A minibinder against molybdenum cofactor biosynthesis protein B

The site on this FCB group protein poses a problem of mixed chemistry. A stretch of strand offers backbone groups that need well-aligned hydrogen-bond partners, while the neighbouring helices and loops scatter acidic and basic side chains among a few nonpolar patches. A binder has to satisfy all of these at once.

Target sequence: MAKGQNHHEKQVERVGCWVITVSDTRTPETDESGRSIQEGLEAHGHRVLLYRIIKDEPSQIRRLLEEARGDERVQAVILTGGTGISSRDTTYEVVHEFIDKELPGFGELFRWLSFQEVGPRAILSRATAGAMGGKLLFSLPGSSRAVTMALKELILPLLGHAVYELGKC

Starting binder, 82 residues: REILSEYRVIHDGEIYLARYYEYKGRYYLVLYDGDKDEVGEDDLPINHNTYKNNATEEQILENLTLVLGTPPDKFEKIYEKQ

Modelled complex:
């Protein structure tokens, strides 16, 4: 990288991450979205400390987030799935139980990018991000297209810097 | 699914089954809580990892070390496809 923009050089180089797919039906073989997150993080030099598929049940989501919050190695958690508006989509509500400082710009940019591809249907996506006890938490829709877009355009370019900012006491 | 190898993994007094398999040209390492005879077909993995190419035993151990936080106390191959 060319020298010159010192204010953008502060970042955590190897972020310890959890990848959680929330789905009643996916398996390791069919989880294209979770696999894309794992591959993208590793290609960017980050560590995937856990990659697990769980049912779309509030208690299972809550249990894993409690574990992640208490694990000193975990710096970021990325969930995919359960963010729509159906009665089965409970991830958004559970994630908000754990966010103590929301990053509303993430959801704004996600929906703006999604609007360019799907138009007004972007409104139905409740993608969000925030801080959870000094860790970064992302909640994404389950579709591979949405995950790939969010990862490439939003998460990977910012992850190291955002984690660095959360670690500043 | 074509199971290529399985390992008994012991870490901090806990026993795990690591199963390494191929499916449609991609390779999967799944980790289960419990020994092989305790893991049923309906049990969900507590972790998995994917590889584009056939992983070496060293790569499998590296992933398990990362997931568990430290190297396993025991990493014993209990099955290997002939």

All structures and binding outcomes here are predictions, with no experiment behind them.

In the starting model, the binder's fourth strand, positions 46 to 50, lies against target L50 to I53 and reaches helical R35 and Q38. Binder R1, Y21, Y23 and Y28 gather around target E29, while binder L66 and V67 meet target R73. This design is the first lead.

1. For the variant with N to M at position 47 and N to F at position 49, the interface is predicted to bind far worse. The binder's two asparagines donate or accept hydrogen bonds at the target's Y51 backbone and Q38, whereas their replacements only graze the surface. Binder H48 and V67 each lose a hydrogen bond too. Greasy side chains seem poorly suited to these polar partners.

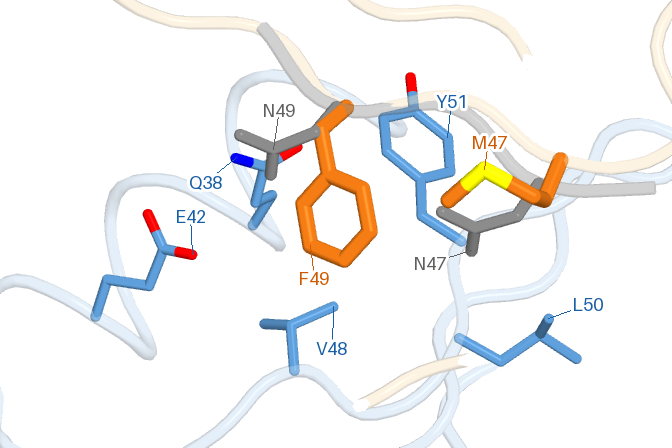
N to M at position 47 and N to F at position 49 near target Q38, L50 and Y51, with old side chains gray, new ones orange and target residues blue. The close-ups each come from a single predicted structure, whose polar contacts are dashed; the text follows the consensus of the predictions, so the two can differ.

2. Next come Y to F at position 28, V to N at position 30, I to V at position 46 and T to V at position 50, a predicted improvement that becomes the current lead. Binder V50 gives up threonine's side-chain hydrogen bond to target Q38 but keeps the backbone one and still rests against R35. The other three strand positions keep their contacts. Both hydroxyls appear dispensable, though the contacts do not explain the gain.

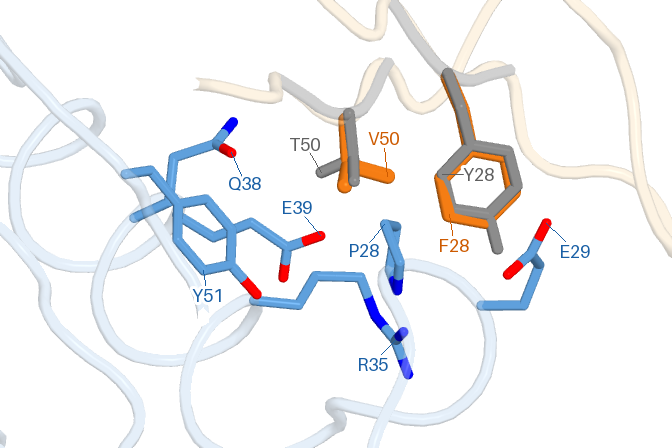
T to V at position 50 and Y to F at position 28, with target P28, E29, R35 and Q38.

3. With Y to G at position 21 and H to S at position 48 in place, the binder is expected to fall far short of the current lead. No reliable pose emerges. In the lead, binder Y21 hydrogen-bonds to target E29, and H48 lies against P28, Y51, R52 and I53, bonding to both the backbone and side chain of Y51. Removing both rings probably strips away too much interface.

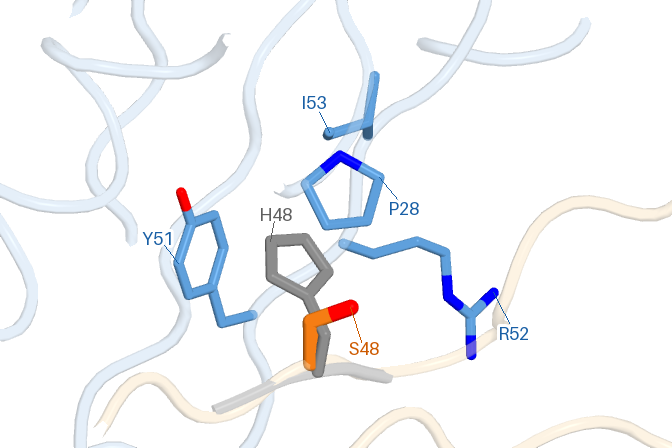
H to S at position 48, laid onto the earlier pose, with target P28, Y51, R52 and I53.

4. As a variant of the current lead, R to K at position 26 with N to Q at position 49 is a weaker predicted binder. Binder K26 still leans on target R35, without the close approach of like charges. The longer Q49 touches target Q38 but no longer hydrogen-bonds to it, which may be the cost. Binder V46 also loses its backbone bond to target R52, while L44 gains contact with target I53.

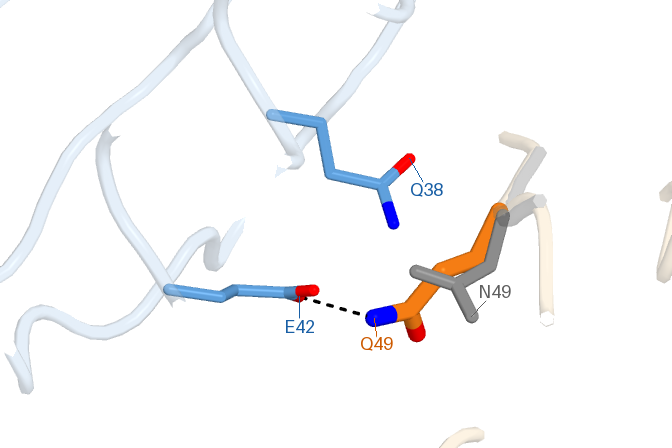
N to Q at position 49, with target Q38 and E42.

5. For D to E at position 35 with H to Y at position 48, computed binding is far worse. Binder loop position 35 has no steady contact either way. Binder Y48 retains backbone pairing with target Y51, but loses histidine's other hydrogen bonds to it and the contact with R52. A ring alone seems insufficient without the imidazole's well-placed nitrogens.

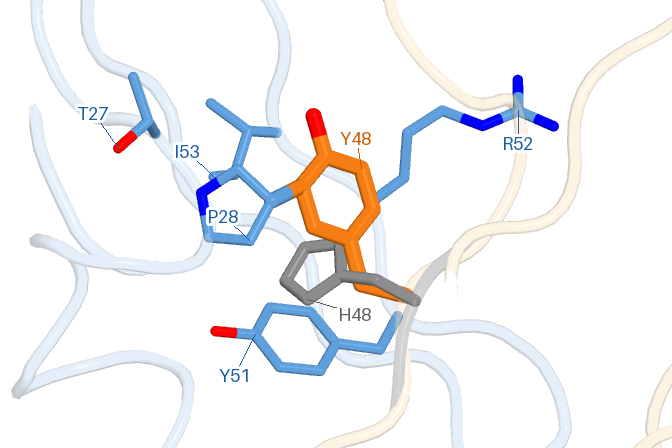
H to Y at position 48, with target P28, Y51, R52 and I53.

6. Changing N to I at position 30 and V to D at position 50 brings a large predicted regression. The model cannot place this binder with confidence. Binder N30 only brushes target P28 in the lead, so suspicion falls on D50, which puts a charge, costly to desolvate, where valine nestles against target R35.

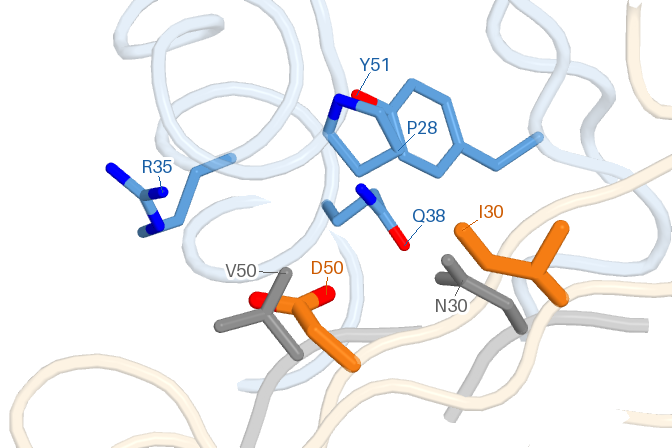
V to D at position 50 and N to I at position 30, with target P28, R35 and Q38.

7. With V to Y at position 67 and L to F at position 68, the binder is predicted to outperform the current lead, and replaces it. From the binder's helix, Y67 keeps the backbone bond to target R73, adds a hydrogen bond to R52 and takes over contact with L50 from binder N47. Binder F68 just grazes target R73. Tyrosine's reach could help, but the two edits are not separated here.

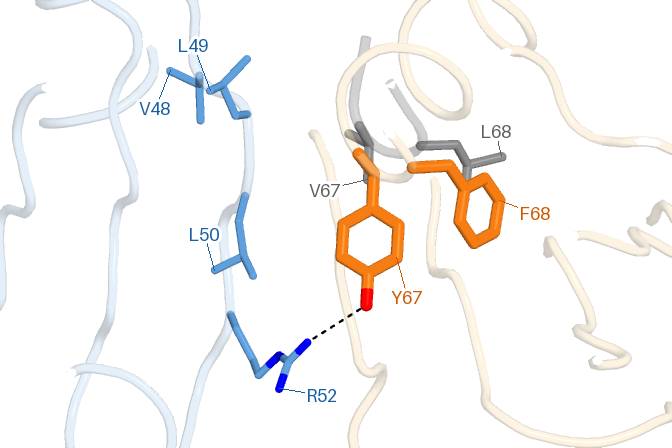
V to Y at position 67 and L to F at position 68, with target L49, L50 and R52.

8. The variant carrying N to K at position 47 and V to I at position 50 is a much weaker binder in the model. Binder K47 loses asparagine's bond to the target's Y51 backbone, and I50 gains contact with Y51 but loses its backbone bond to Q38. Binder H48 trades a bond to the target's Y51 backbone for one to that of I53, and Y67 releases target R52. Bulkier side chains may be nudging the strand out of position.

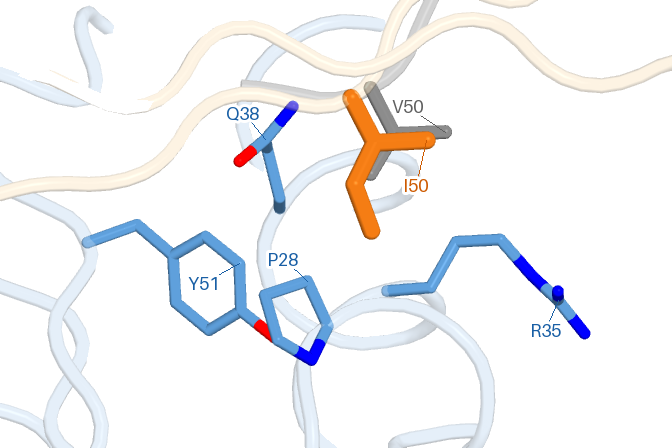
V to I at position 50, with target R35, Q38 and Y51.

9. For P to A at position 45, H to Y at position 48, V to I at position 50 and Y to F at position 67, predicted binding is far worse. There is no trustworthy pose to inspect. The edits remove the binder proline that touches target P28 and the hydroxyl that can reach target R52, and repeat two strand substitutions from earlier unfavourable variants.

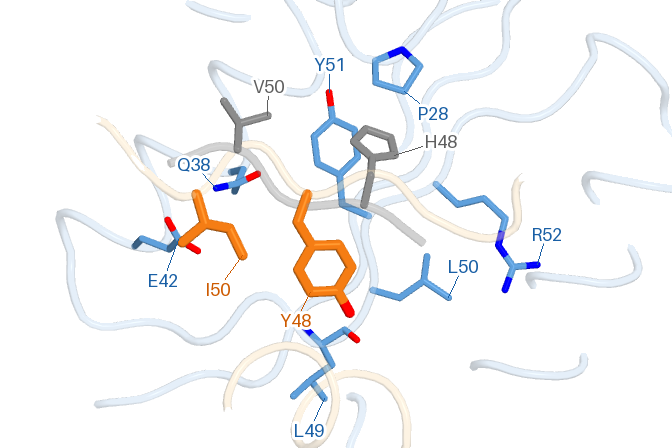
H to Y at position 48 and V to I at position 50, laid onto the earlier pose, with target P28, Q38, Y51 and R52.

10. Changing P to G at position 45 and L to K at position 66 makes little predicted difference, so the current lead stays. Binder K66 exchanges packing against target L49 for contact with R47 and a salt bridge to E42. Meanwhile G45 loses target P28, binder L44 picks up target T27, and binder H48 drops a bond to the target's Y51 backbone. Gains and losses may simply cancel.

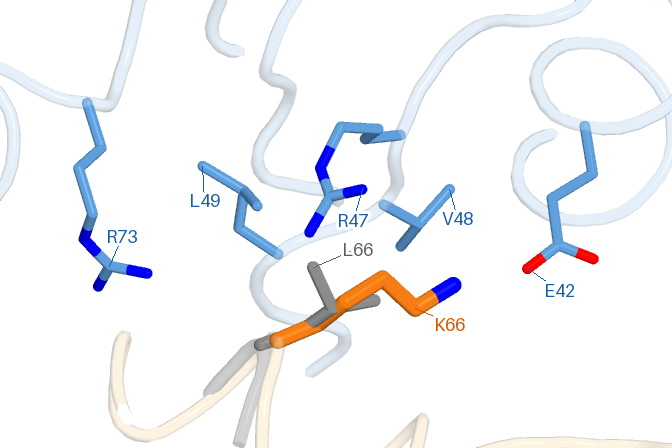
L to K at position 66, with target E42, R47, L49 and R73.

11. With Y to L at position 21 and L to M at position 66, the binder is expected to underperform the current lead. Binder M66 keeps leucine's contacts and adds target R47. Binder L21 still touches target E29 but cannot hydrogen-bond to it. That loss is the likelier cause, although binder N30 now bonds to the same glutamate.

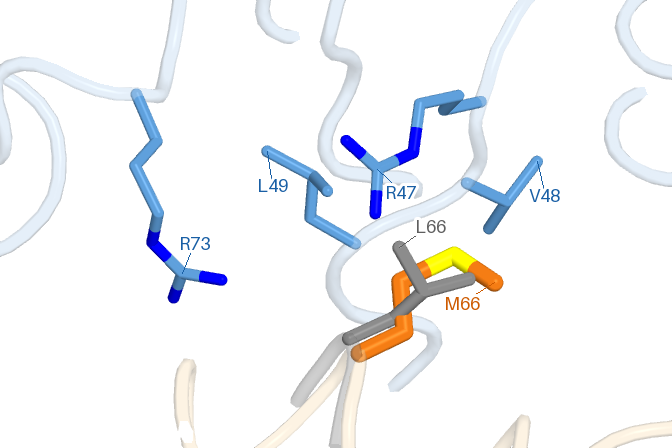
L to M at position 66, with target R47, L49 and R73.

12. Combining Y to W at position 21, Y to K at position 23, P to V at position 45 and Y to Q at position 67 gives a far weaker predicted binder. Its placement is uncertain. Both binder tyrosines around target E29 change at once, as do the residues facing target P28 and L50, so no single cause can be assigned.

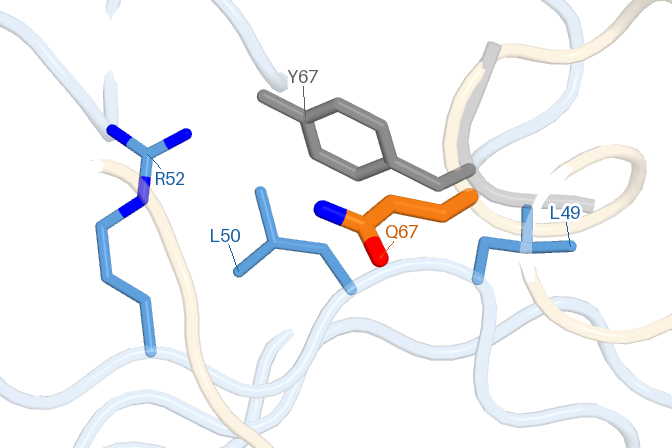
Y to Q at position 67, laid onto the earlier pose, with target L49, L50 and R52.

13. For F to D at position 28 with N to D at position 49, the interface is computed to bind far worse. No dependable pose results. In the lead's geometry, one aspartate would replace the ring against target P28 and E29, and the other would sit near target Q38 and E42. Repulsion from the two glutamates is a plausible explanation.

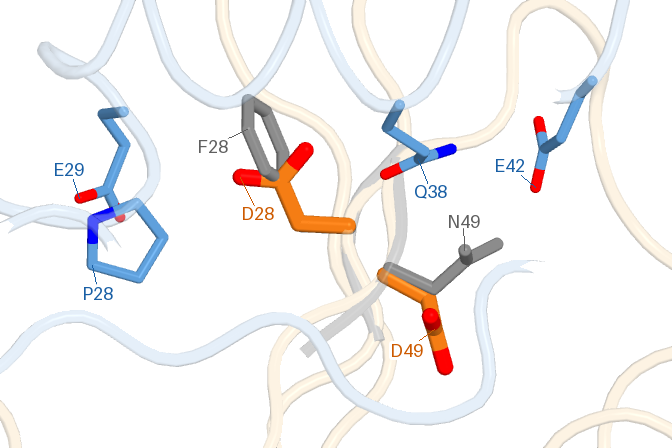
F to D at position 28 and N to D at position 49, laid onto the earlier pose, with target P28, E29, Q38 and E42.

14. Changing N to K at position 49 and Y to V at position 67 is a predicted improvement and gives a new lead. Binder K49 trades the hydrogen bond to target Q38 for a salt bridge with E42. The restored V67 keeps only its backbone bond to target R73, and binder N47 regains target L50. Binder V46 now packs against target R52 instead of hydrogen-bonding, and binder K52 meets target E39. Charge pairing plausibly helps, and the tyrosine is evidently unnecessary in this setting.

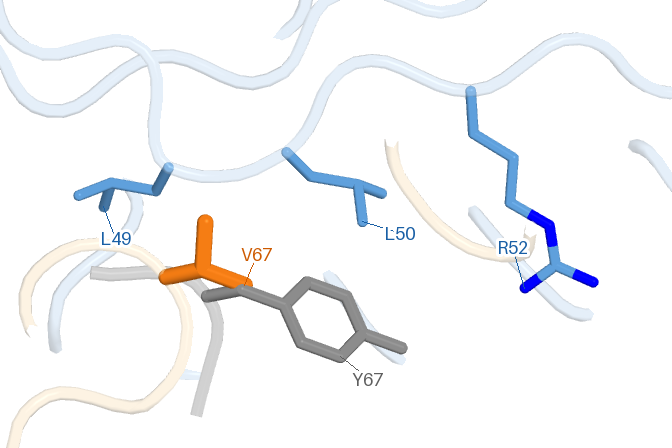
Y to V at position 67, with target L49, L50 and R52.

15. With R to H at position 1, R to A at position 26, N to D at position 47 and L to E at position 66, the binder is predicted to trail the current lead badly. The model finds no convincing pose. The edits remove the binder arginines that meet target E29 and R35, the amide that bonds to the target's Y51 backbone, and the leucine against target L49. They also make the binder more negative, which may compound those losses.

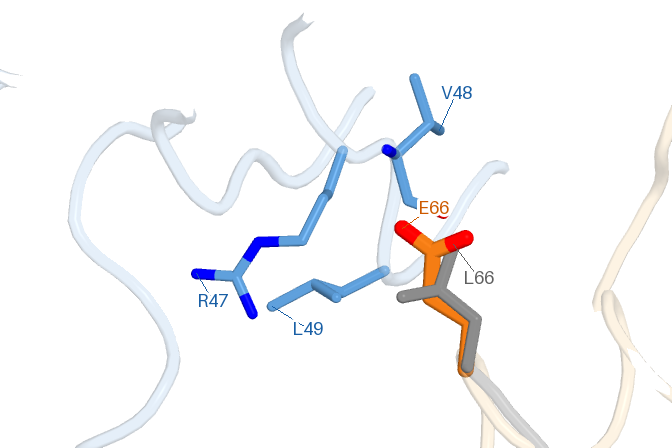
L to E at position 66, laid onto the earlier pose, with target R47, V48 and L49.

The best design overall is variant 14, with a confidently modelled interface and far better predicted binding than the start. It carries F28, N30, V46, K49, V50 and F68 in place of the original residues.

Final sequence: REILSEYRVIHDGEIYLARYYEYKGRYFLNLYDGDKDEVGEDDLPVNHKVYKNNATEEQILENLTLVFGTPPDKFEKIYEKQ

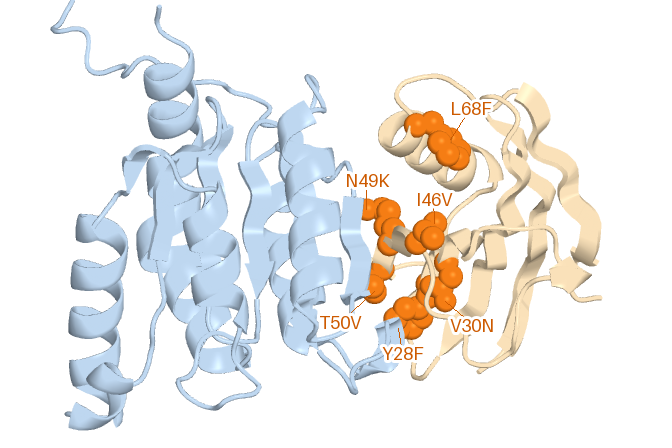
The final complex, target pale blue and binder pale orange, with side chains that differ from the start as orange spheres.

Because the edits come in groups, preferences at single positions remain inferences. The predictions favor an interface built on the binder's fourth strand: asparagine at 47 and histidine at 48 to hydrogen-bond with target Y51, lysine at 49 to pair with target E42, and a compact valine at 50 against target R35. Around target P28 and E29, they favor a hydrogen-bonding tyrosine at binder position 21 and an aromatic ring at 28, supported by binder R1 and Y23. Binder positions 66 and 67 meet target R73 through their backbone and seem more tolerant, accommodating leucine or lysine at 66 and valine or tyrosine at 67. The predictions argue against replacing binder N47 or H48, enlarging V50, or introducing acidic side chains at these contact positions.